Q: The target is an OB-fold putative lipoprotein from Xanthomonadaceae: MSPISTLLILAAAAHAQPPLAVDSTVLLAAYTRDADAADRRYMGQRLRVTGVVAEEPALYRRSPLLALEGTGIHDRPVAVLDPARKEELAGLRTGQQVTLDCLGNGHVSSTPMLKNCTLVHTAP

The starting nanobody, numbered sequentially along its chain, is: QLQLVESGGGLVQAGGSMRLSCAASGSIVKYNVGWHRQAPGKQRELVAAIYIQYPDYDDSVKGRFTISRDNTKNTVYLQMNSLKVEDTAVYYCARSLGLSSPPDYWGQGTQVTVSS

Predicted structure:
């Protein structure tokens, strides 16, 4: 049992696992309900986040930030994109649906934070 | 109504430092808070802003000014180092709901005068 199971675990670890798919509003609801439980599920995990652009990104910013729609103007998940991909923000518009691959990064006052995000897909 | 009160302005020699404070009467944790300045005869311009925990700066002050916040005191700071005569202006604290939203509350302003 042990030697074969160990080899299979190591082989699986050599291949990237698919990221956990989640809508930005589902992520927000989880953090709003129980931030400690949400951190156990999402912090440090690879996430594929689908959300709607809440504001056009400010391209002058040193940090490439994207605010996603939540339940209101004060509850908007924030995604920090990989600095090497900052120019991908240039085409994004308010109301546009996006899919991002991110790492979960905890929360600020129950607002979810995401880091090392890369843009996977945009829709009109 | 939210009130924003600036303090810390005054007269300083070029090359000097000064710290401005903006005390808010309510929570500003999830808001964009910016420092704007207006020199005589010029339009008001954004100098620095902080959104949640992410600062940003106009190119003219980058590396010399630092914006920060203390959410337990509902206060935003602007540390200004290596001051130049062209930094002379009235500095205003302003709050916006989001990154691209116009300010909905302004402070009264504090004068900064940099002498050569």
């Amino acid at each position: 049992m042990s030697p074969i199971s160990t080899l299979l675990i190591l082989a699986a670890a050599a291949h990237a696992q698919p990221p956990l798919a989640v809508d930005s509003t589902v992520l927000l609801a989880a953090y709003t309900r129980d931030a400690d439980a949400a951190d156990r599920r999402y912090m440090g995990q690879r996430l594929r986040v689908t959300g709607v652009v809440a504001e056009e990104p400010a391209l002058y910013r040193r940090s490439p930030l994207l605010a996603l729609e939540g339940t209101g103007i004060h509850d908007r998940p924030v995604a920090v994109l990989d600095p090497a991909r900052k120019e991908e923000l240039a085409g994004l518009r308010t109301g546009q649906q996006v899919t991002l691959d991110c790492l979960g990064n905890g929360h600020v006052s129950s607002t979810p934070m995401l880091k090392n995000c890369t843009l996977v897909h945009t829709a009109p | 109504q939210l009130q924003l009160v600036e303090s810390g302005g005054g007269l300083v020699q070029a090359g000097g430092s000064m710290r401005l404070s903006c005390a808010a009467s309510g929570s500003i944790v999830k808001y964009n808070v910016g420092w704007h300045r207006q020199a005589p005869g010029k339009q008001r311009e954004l100098v620095a802003a902080i959104y949640i925990q992410y600062p940003d700066y106009d190119d003219s002050v980058k590396g010399r000014f630092t914006i920060s916040r203390d959410n337990t005191k509902n206060t935003v700071y602007l540390q200004m180092n290596s001051l130049k005569v062209e930094d002379t202006a009235v500095y205003y604290c302003a709050r916006s709901l989001g990154l691209s939203s116009p300010p909905d509350y302004w402070g009264q302003g504090t004068q900064v005068t940099v002498s050569s």

A: Every structure and binding effect here is computed rather than measured, so read each as a prediction.

Q: In the binder, Y51 rests against target L65, Y54 against target L65, V78, V80 and M113, and L97 against target I73. Does the Y51W+Y54I+L97K variant hold on to the target more tightly?

A: Seemingly not; its predicted grip loosens greatly, and no reliable pose emerges. Removing a ring from a hydrophobic patch and putting a charge beside target I73 could both hurt, but the three changes cannot be separated.

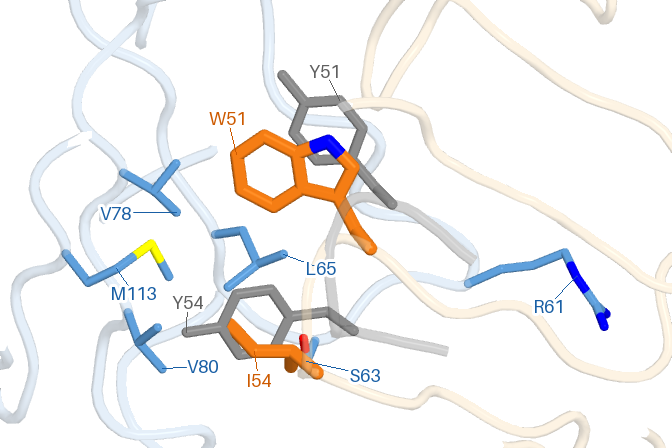
Binder Y54I and Y51W near target L65, V78, V80 and M113, with old side chains gray, new ones orange and target residues blue. Only one of the repeated predictions is pictured each time, with dashes for its possible hydrogen bonds; some don't hold up in repeat predictions, and the text doesn't count them.

Q: Binder Y51 and L97 touch target L65 and I73, respectively. What happens to predicted affinity with Y51R+L97I?

A: It falls steeply, leaving the binder's placement uncertain. Isoleucine is a mild substitute for leucine, so a charged arginine beside nonpolar target L65 is the likelier cause.

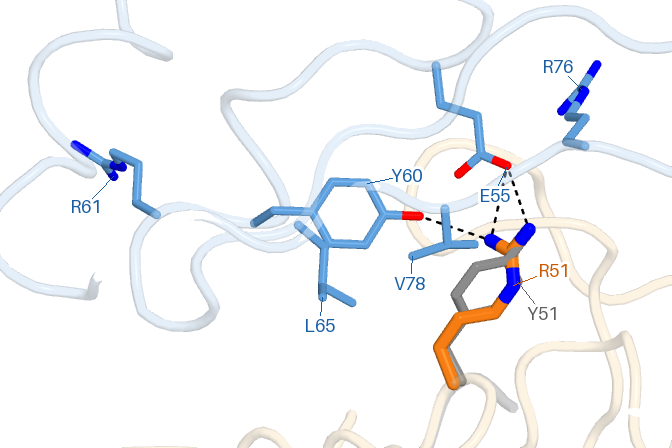
Binder Y51R near target Y60, L65, R76 and V78.

Q: Binder D56 lies against target R61 and hydrogen-bonds to the backbone of target R62. Is D56A a gain, a loss or neutral for binding?

A: Neutral, as modelled, so the starting design remains the current lead. Alanine gives up both contacts and touches target Y60, while binder L99 loses contact with target R61. The aspartate seems dispensable in this setting, or the new contact compensates.

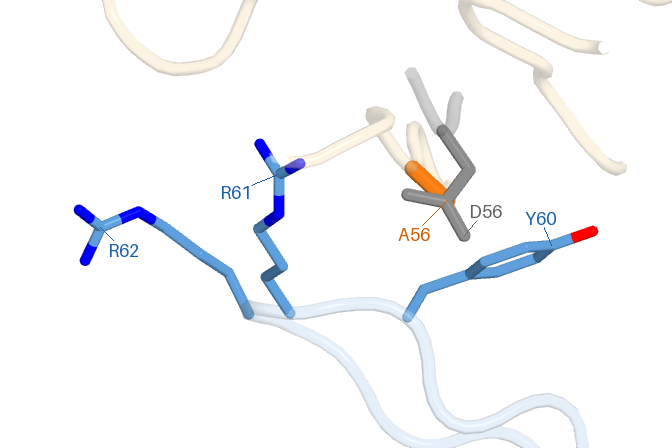
Binder D56A beside target Y60, R61 and R62.

Q: Binder G98, in CDR3, only grazes target E55. Is G98K expected to enhance or reduce affinity?

A: It is expected to enhance it, and this variant becomes the current lead. Lysine lies along target E55 and hydrogen-bonds to the backbone of target A54, probably supplying reach and positive charge that glycine lacks beside an acidic residue. Elsewhere, binder Y51, Y54 and Y57 gain contacts with target Y60, S63 and R61, respectively, although binder K30 and N32 lose hydrogen bonds to target T111 and R61.

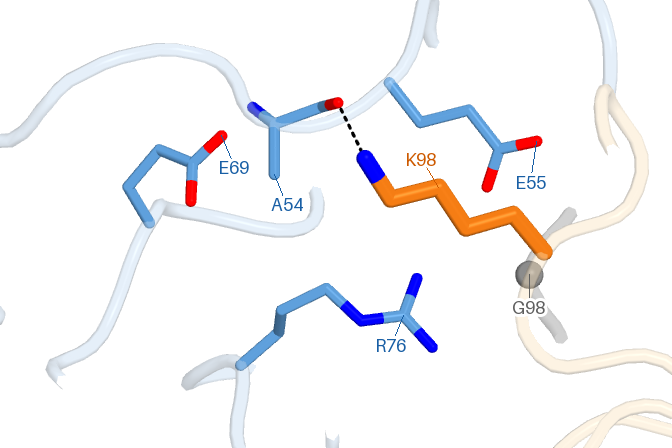
Binder G98K near target A54, E55, E69 and R76.

Q: Binder K30 forms a salt bridge with target D75, K98 meets target A54 and E55, and L99 leans on target L59 and Y60. Does K30N+K98G+L99I bind more strongly than the current lead?

A: No, predicted binding weakens sharply. Binder N30 bonds to the backbone of target H74 in place of the salt bridge, G98 loses the bond to target A54, and I99 moves against target E55, A58 and L65. Removing both lysines from acidic neighbours plausibly accounts for much of the drop.

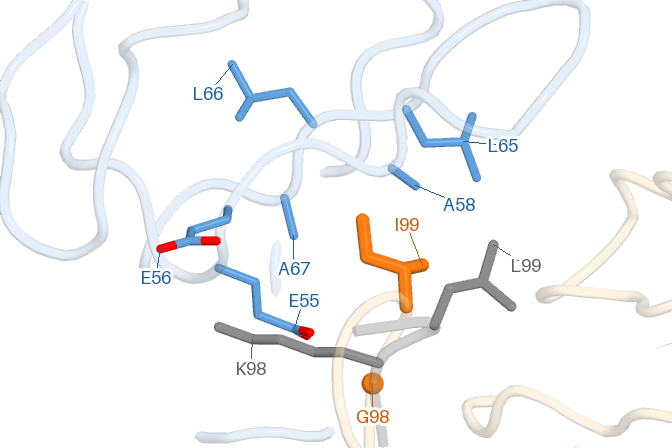
Binder L99I and K98G near target E55, A58 and L65.

Q: Binder D56 and Y57 hydrogen-bond to the target loop around R61, while L97 touches target I73 and H74. Does D56Q+Y57R+L97Y enhance binding?

A: No, it greatly reduces predicted binding, and there is no trustworthy pose to inspect. The new arginine might be repelled by target R61 and R62, though either other change could contribute.

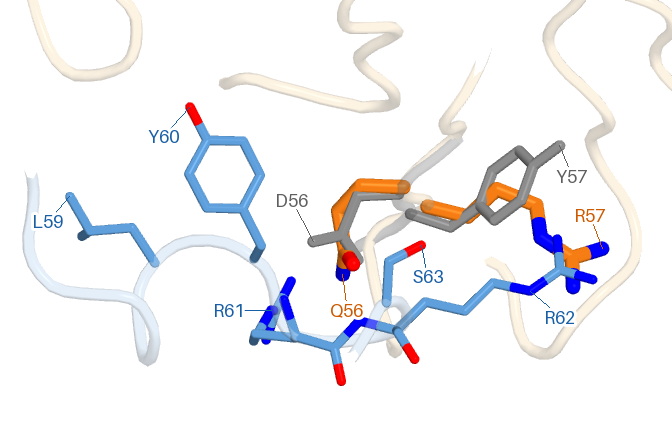
Binder D56Q and Y57R beside target Y60, R61 and R62.

Q: Binder Y51 now sits against target Y60, R76 and V78, L97 against target I73 and H74, and L99 against target L59 and Y60. Does Y51A+L97V+L99T hold on more tightly?

A: Seemingly not; the modelled grip is far looser, with no settled binding position. All three side chains shrink, which probably leaves too little nonpolar surface to cover these parts of the target.

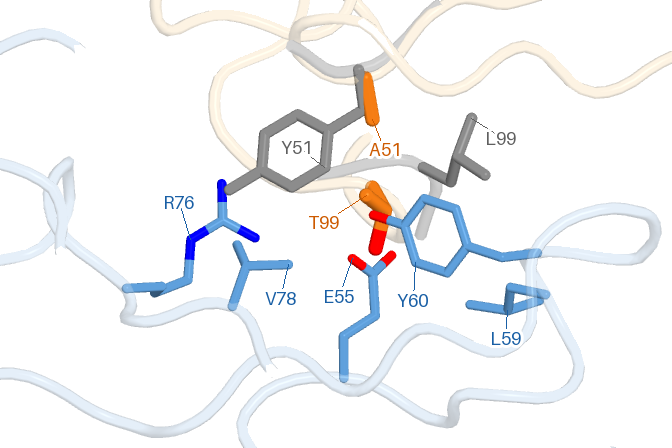
Binder L99T and Y51A near target L59, Y60, R76 and V78.

Q: Binder P55 touches target R62, K98 meets target A54 and E55, and L99 meets target L59 and Y60. Describe the effect of P55W+K98E+L99Y on predicted affinity.

A: Predicted affinity falls a long way, and the new contacts cannot be assigned. Glutamate would put a negative charge next to target E55, while replacing proline may alter the shape of CDR2.

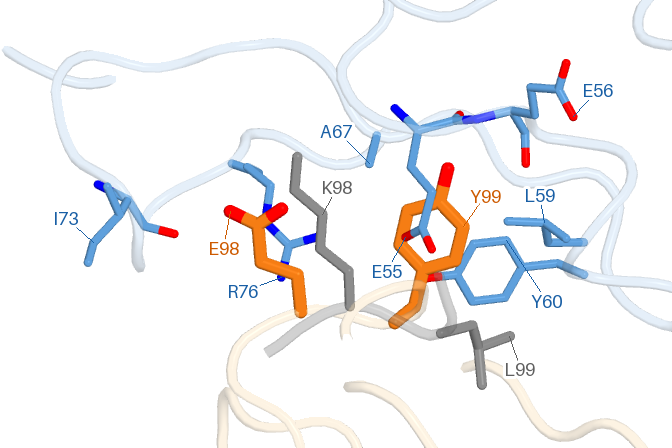
Binder L99Y and K98E near target E55, E56, L59 and Y60.

Q: Binder D56 bonds to the target backbone at R61 and R62, L97 touches target I73 and H74, and K98 bonds to target A54. Would you label D56W+L97Y+K98W a gain, a loss or neutral?

A: A predicted loss, with a shifted pose. Binder W56 keeps the bond to target R61 but not R62, and Y97 still touches target I73 and H74 but lacks leucine's backbone bond to target R76. Binder W98 covers target E55, A67 and V78 without bonding to A54. Added bulk apparently fails to repay the lost polar contacts.

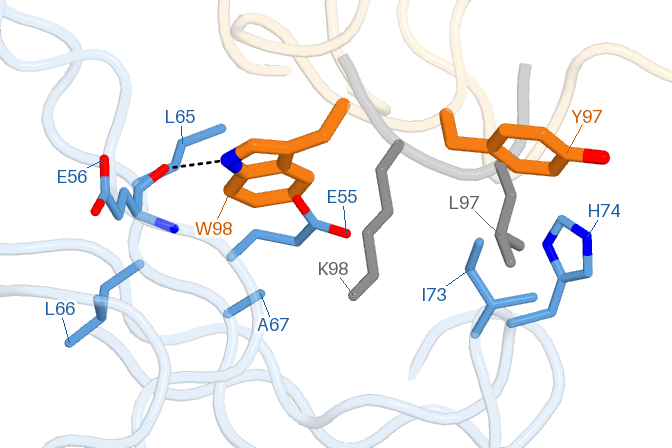
Binder K98W and L97Y near target E55, A67, I73 and H74.

Q: Binder A49, in CDR2, has no consistent contact with the target. Should A49Q be affinity-enhancing or affinity-reducing?

A: It is expected to be reducing. Glutamine reaches target R61 and binder K30 picks up contacts, but binder Y51 and Y54 part from target Y60 and S63, and binder D56 loses its bond to the target R61 backbone. The longer side chain may disturb how that target loop sits against CDR2.

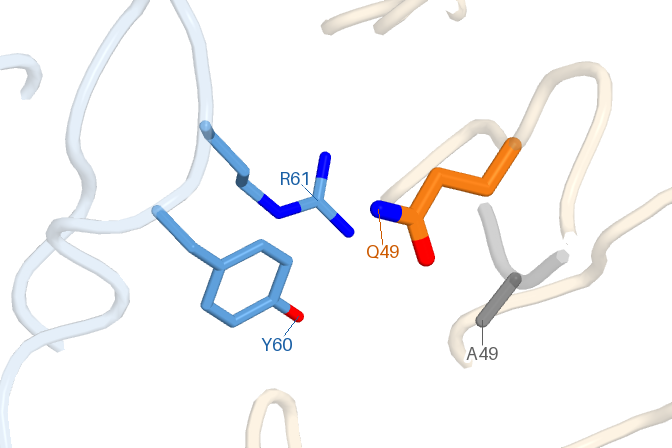
Binder A49Q beside target Y60 and R61.

Q: Binder Y51 contacts target Y60, R76 and V78, and P55 contacts target R62. Does Y51F+P55L bring about stronger binding than the current lead?

A: No, computed binding is much weaker, without a dependable pose. Phenylalanine removes only a hydroxyl, whereas leucine removes proline's backbone constraint. That makes P55L the more plausible cause, though this pair cannot establish it.

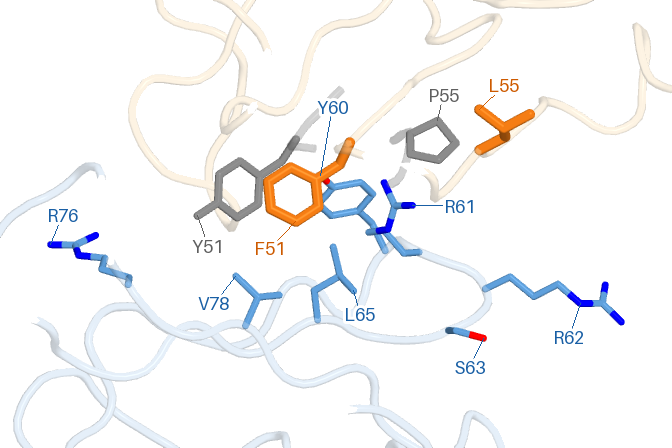
Binder Y51F and P55L near target Y60, R62, R76 and V78.

Q: With binder P55 against target R62 and K98 against target E55, does P55Y+K98E enhance binding?

A: No, it reduces modelled binding severely, and the arrangement of the complex is unclear. Proline loss and charge reversal again come together, so an altered loop, repulsion from target E55 or both could be responsible.

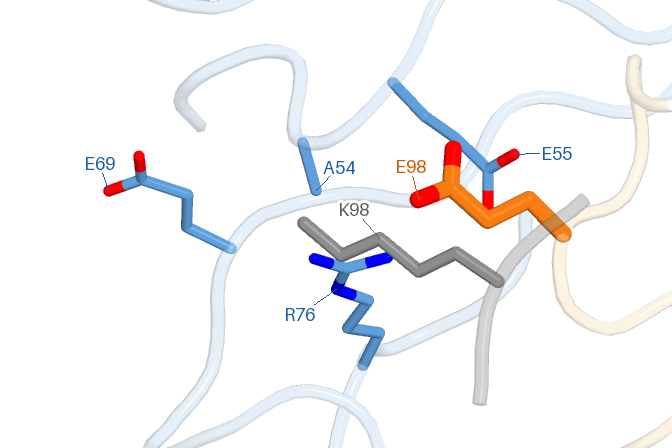
Binder K98E near target A54, E55, E69 and R76.

Q: Binder V29, in CDR1, just brushes target V108 and S109, while K98 bonds to the target A54 backbone. Does V29S+K98H grip more tightly?

A: Seemingly not; its predicted grip slackens greatly and the pose moves. Binder S29 hydrogen-bonds to target S109 and H98 to target R76, but the A54 bond disappears, along with CDR2 contacts to target Y60, R61 and S63. Histidine, shorter and mostly uncharged, is probably a poor stand-in for lysine.

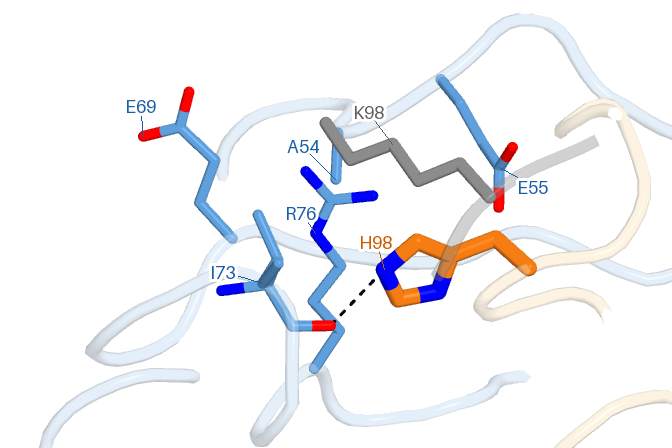
Binder K98H near target A54, E55, I73 and R76.

Q: Binder Y54 covers target S63, L65, V80 and M113, P55 touches target R62, and L99 touches target L59 and Y60. How does predicted affinity respond to Y54M+P55R+L99Y?

A: It drops steeply, and no convincing pose results. Possible reasons include losing the ring over the hydrophobic patch and replacing proline with a positive charge beside target R62.

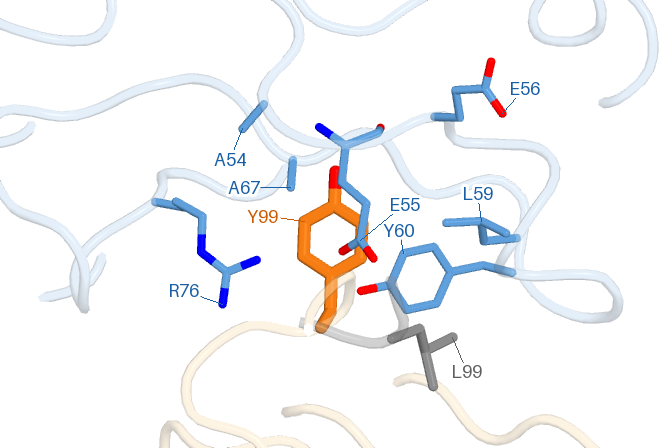
Binder L99Y near target E55, L59 and Y60.

Q: Binder Y57 touches target R62 and bonds through its backbone to target R61, which binder D58 scarcely reaches. Is Y57I+D58W a gain, a loss or neutral?

A: A predicted gain, so both changes join G98K in the current lead. Binder I57 keeps the backbone bond but lets go of target R62, W58 lies against target R61, and L97 loses contact with target H74. Tryptophan's broad ring suits arginine's flat charged group, which may explain the gain, although neither change appears alone.

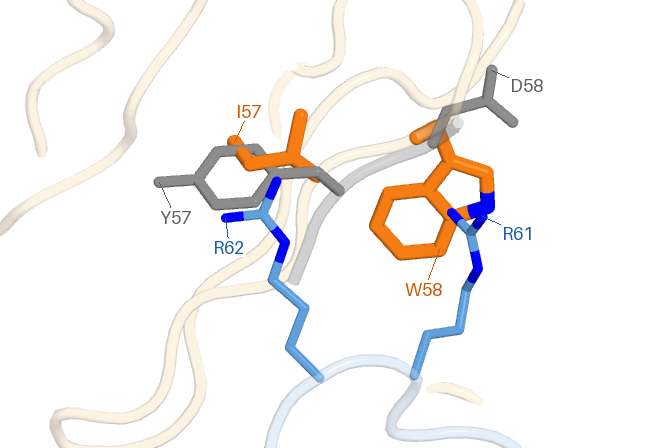
Binder Y57I and D58W beside target R61 and R62.

Q: Binder K30 pairs with target D75, Y54 covers the patch around target L65, and L97 contacts target I73 and R76. Is K30S+Y54W+L97E expected to raise or lower affinity?

A: It is expected to lower it greatly, and the pose shifts. Binder S30 merely touches target H74, E97 finds no stable partner, and K98 loses its bond to target A54. Binder W54 still covers target L65, V80 and M113, so the lost salt bridge and the charge at a nonpolar contact seem likelier causes.

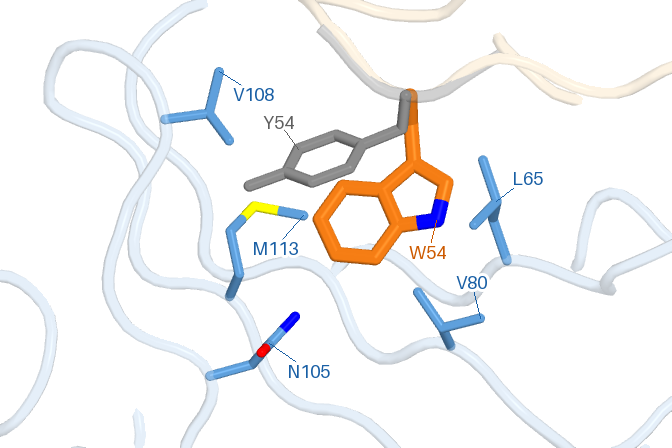
Binder Y54W near target L65, V80, V108 and M113.

Q: Binder Y31 hydrogen-bonds to target H74, L97 rests on target I73, and L99 rests on target L59 and Y60. Does Y31P+L97F+L99S bind more strongly than the current lead?

A: No, predicted binding is far weaker, and the binder cannot be placed reliably. Proline may distort CDR1 while removing the ring beside target H74, and serine probably offers little to replace leucine's nonpolar contacts.

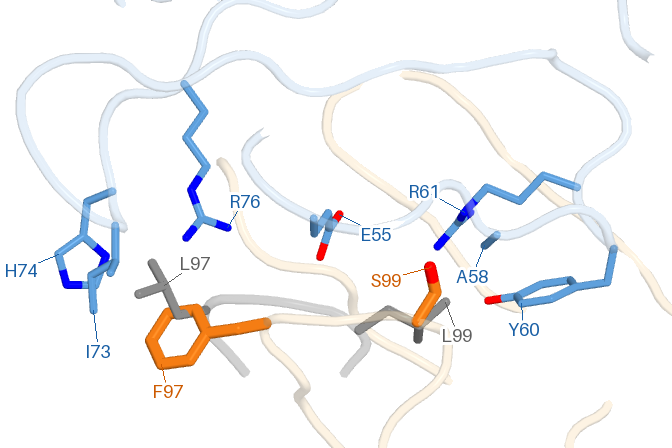
Binder L99S and L97F near target E55, Y60, I73 and H74.

Q: Binder K30 engages target D75 and S109, while Y51 now touches target Y60, L65 and V78 and hydrogen-bonds to target R76. Does K30L+Y51R enhance binding?

A: No, it cuts computed binding drastically, leaving no credible pose. Leucine cannot form the salt bridge, and arginine would bring positive charge into a largely nonpolar site beside target R76. Both probably hurt.

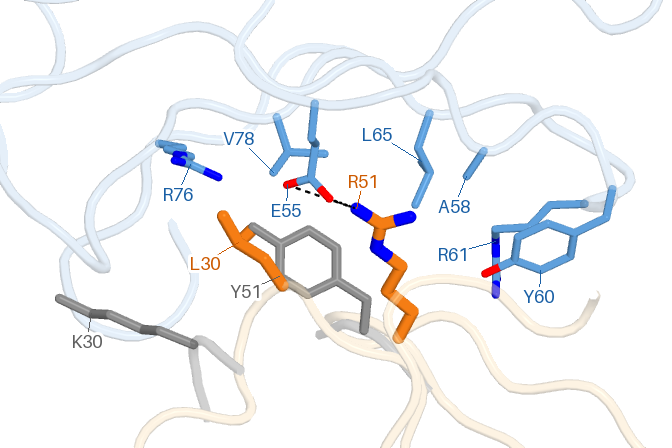
Binder Y51R and K30L, with target Y60, L65, R76 and V78.

Q: Binder Y51 has those same contacts, I52 touches target V108 and M113, and L97 meets target I73 and R76. Does Y51F+I52F+L97Y hold on more tightly?

A: Seemingly yes; its predicted grip tightens, making it the current lead. Binder F51 keeps its nonpolar contacts and rests against target R76 without the hydrogen bond. Binder F52 leaves target M113 and spans V78, V108 and T111, while binder Y97 adds target H74 and keeps the backbone bond to R76.

Broader aromatic coverage may be the reason, though no single change can take the credit. Y51F and L97Y also appear in variants with weaker predicted binding, which suggests those losses depend on the accompanying changes.

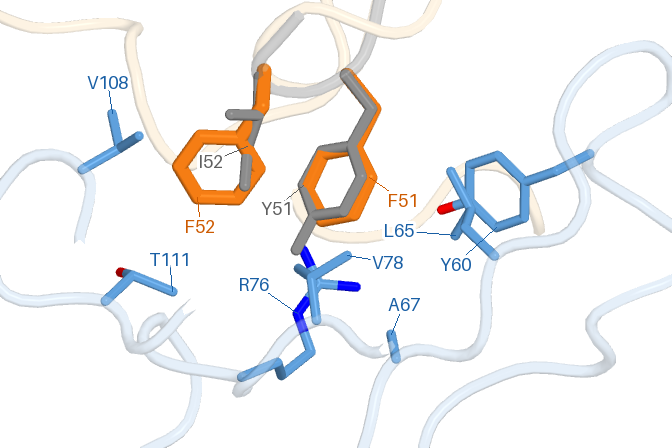
Binder Y51F and I52F near target Y60, L65, R76, V78, V108 and T111.

Q: Which design is best overall?

A: The one carrying Y51F+I52F+Y57I+D58W+L97Y+G98K, which has a confidently modelled interface and is predicted to bind far better than the start: QLQLVESGGGLVQAGGSMRLSCAASGSIVKYNVGWHRQAPGKQRELVAAIFFQYPDIWDSVKGRFTISRDNTKNTVYLQMNSLKVEDTAVYYCARSYKLSSPPDYWGQGTQVTVSS

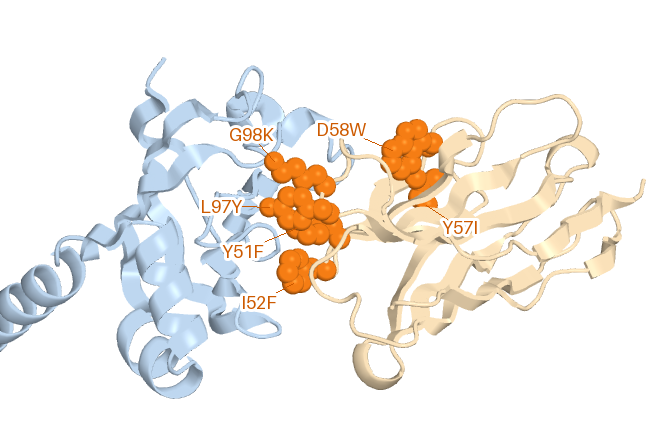
The whole final complex, with the target pale blue, the binder pale orange and side chains that differ from the start as orange spheres.

Q: What does this target want from a binder?

A: The predictions favor aromatic rings at binder positions 51, 52 and 54, covering the hydrophobic surface around target L65, V78, V80 and V108. They also favor lysine at binder 98, beside target A54 and E55, the only improvement traced to a single change, and keeping binder K30 opposite target D75.

Around target R61, the favored design uses binder W58 for broad contact, D56 for bonds to the target backbone and D59 for a salt bridge, although alanine at 56 is tolerated in the starting design. Binder Y31 and Y97 cover the target's I73 and H74 loop, L99 rests on target L59 and Y60, and the backbones of binder L99 and S100 bond to target E55.

The predictions disfavor glutamine at binder 49. They also argue against charge at binder 51 or 97, glutamate at 98, and replacing K30, P55 or L99, but those cautions are less certain because they come from combined changes.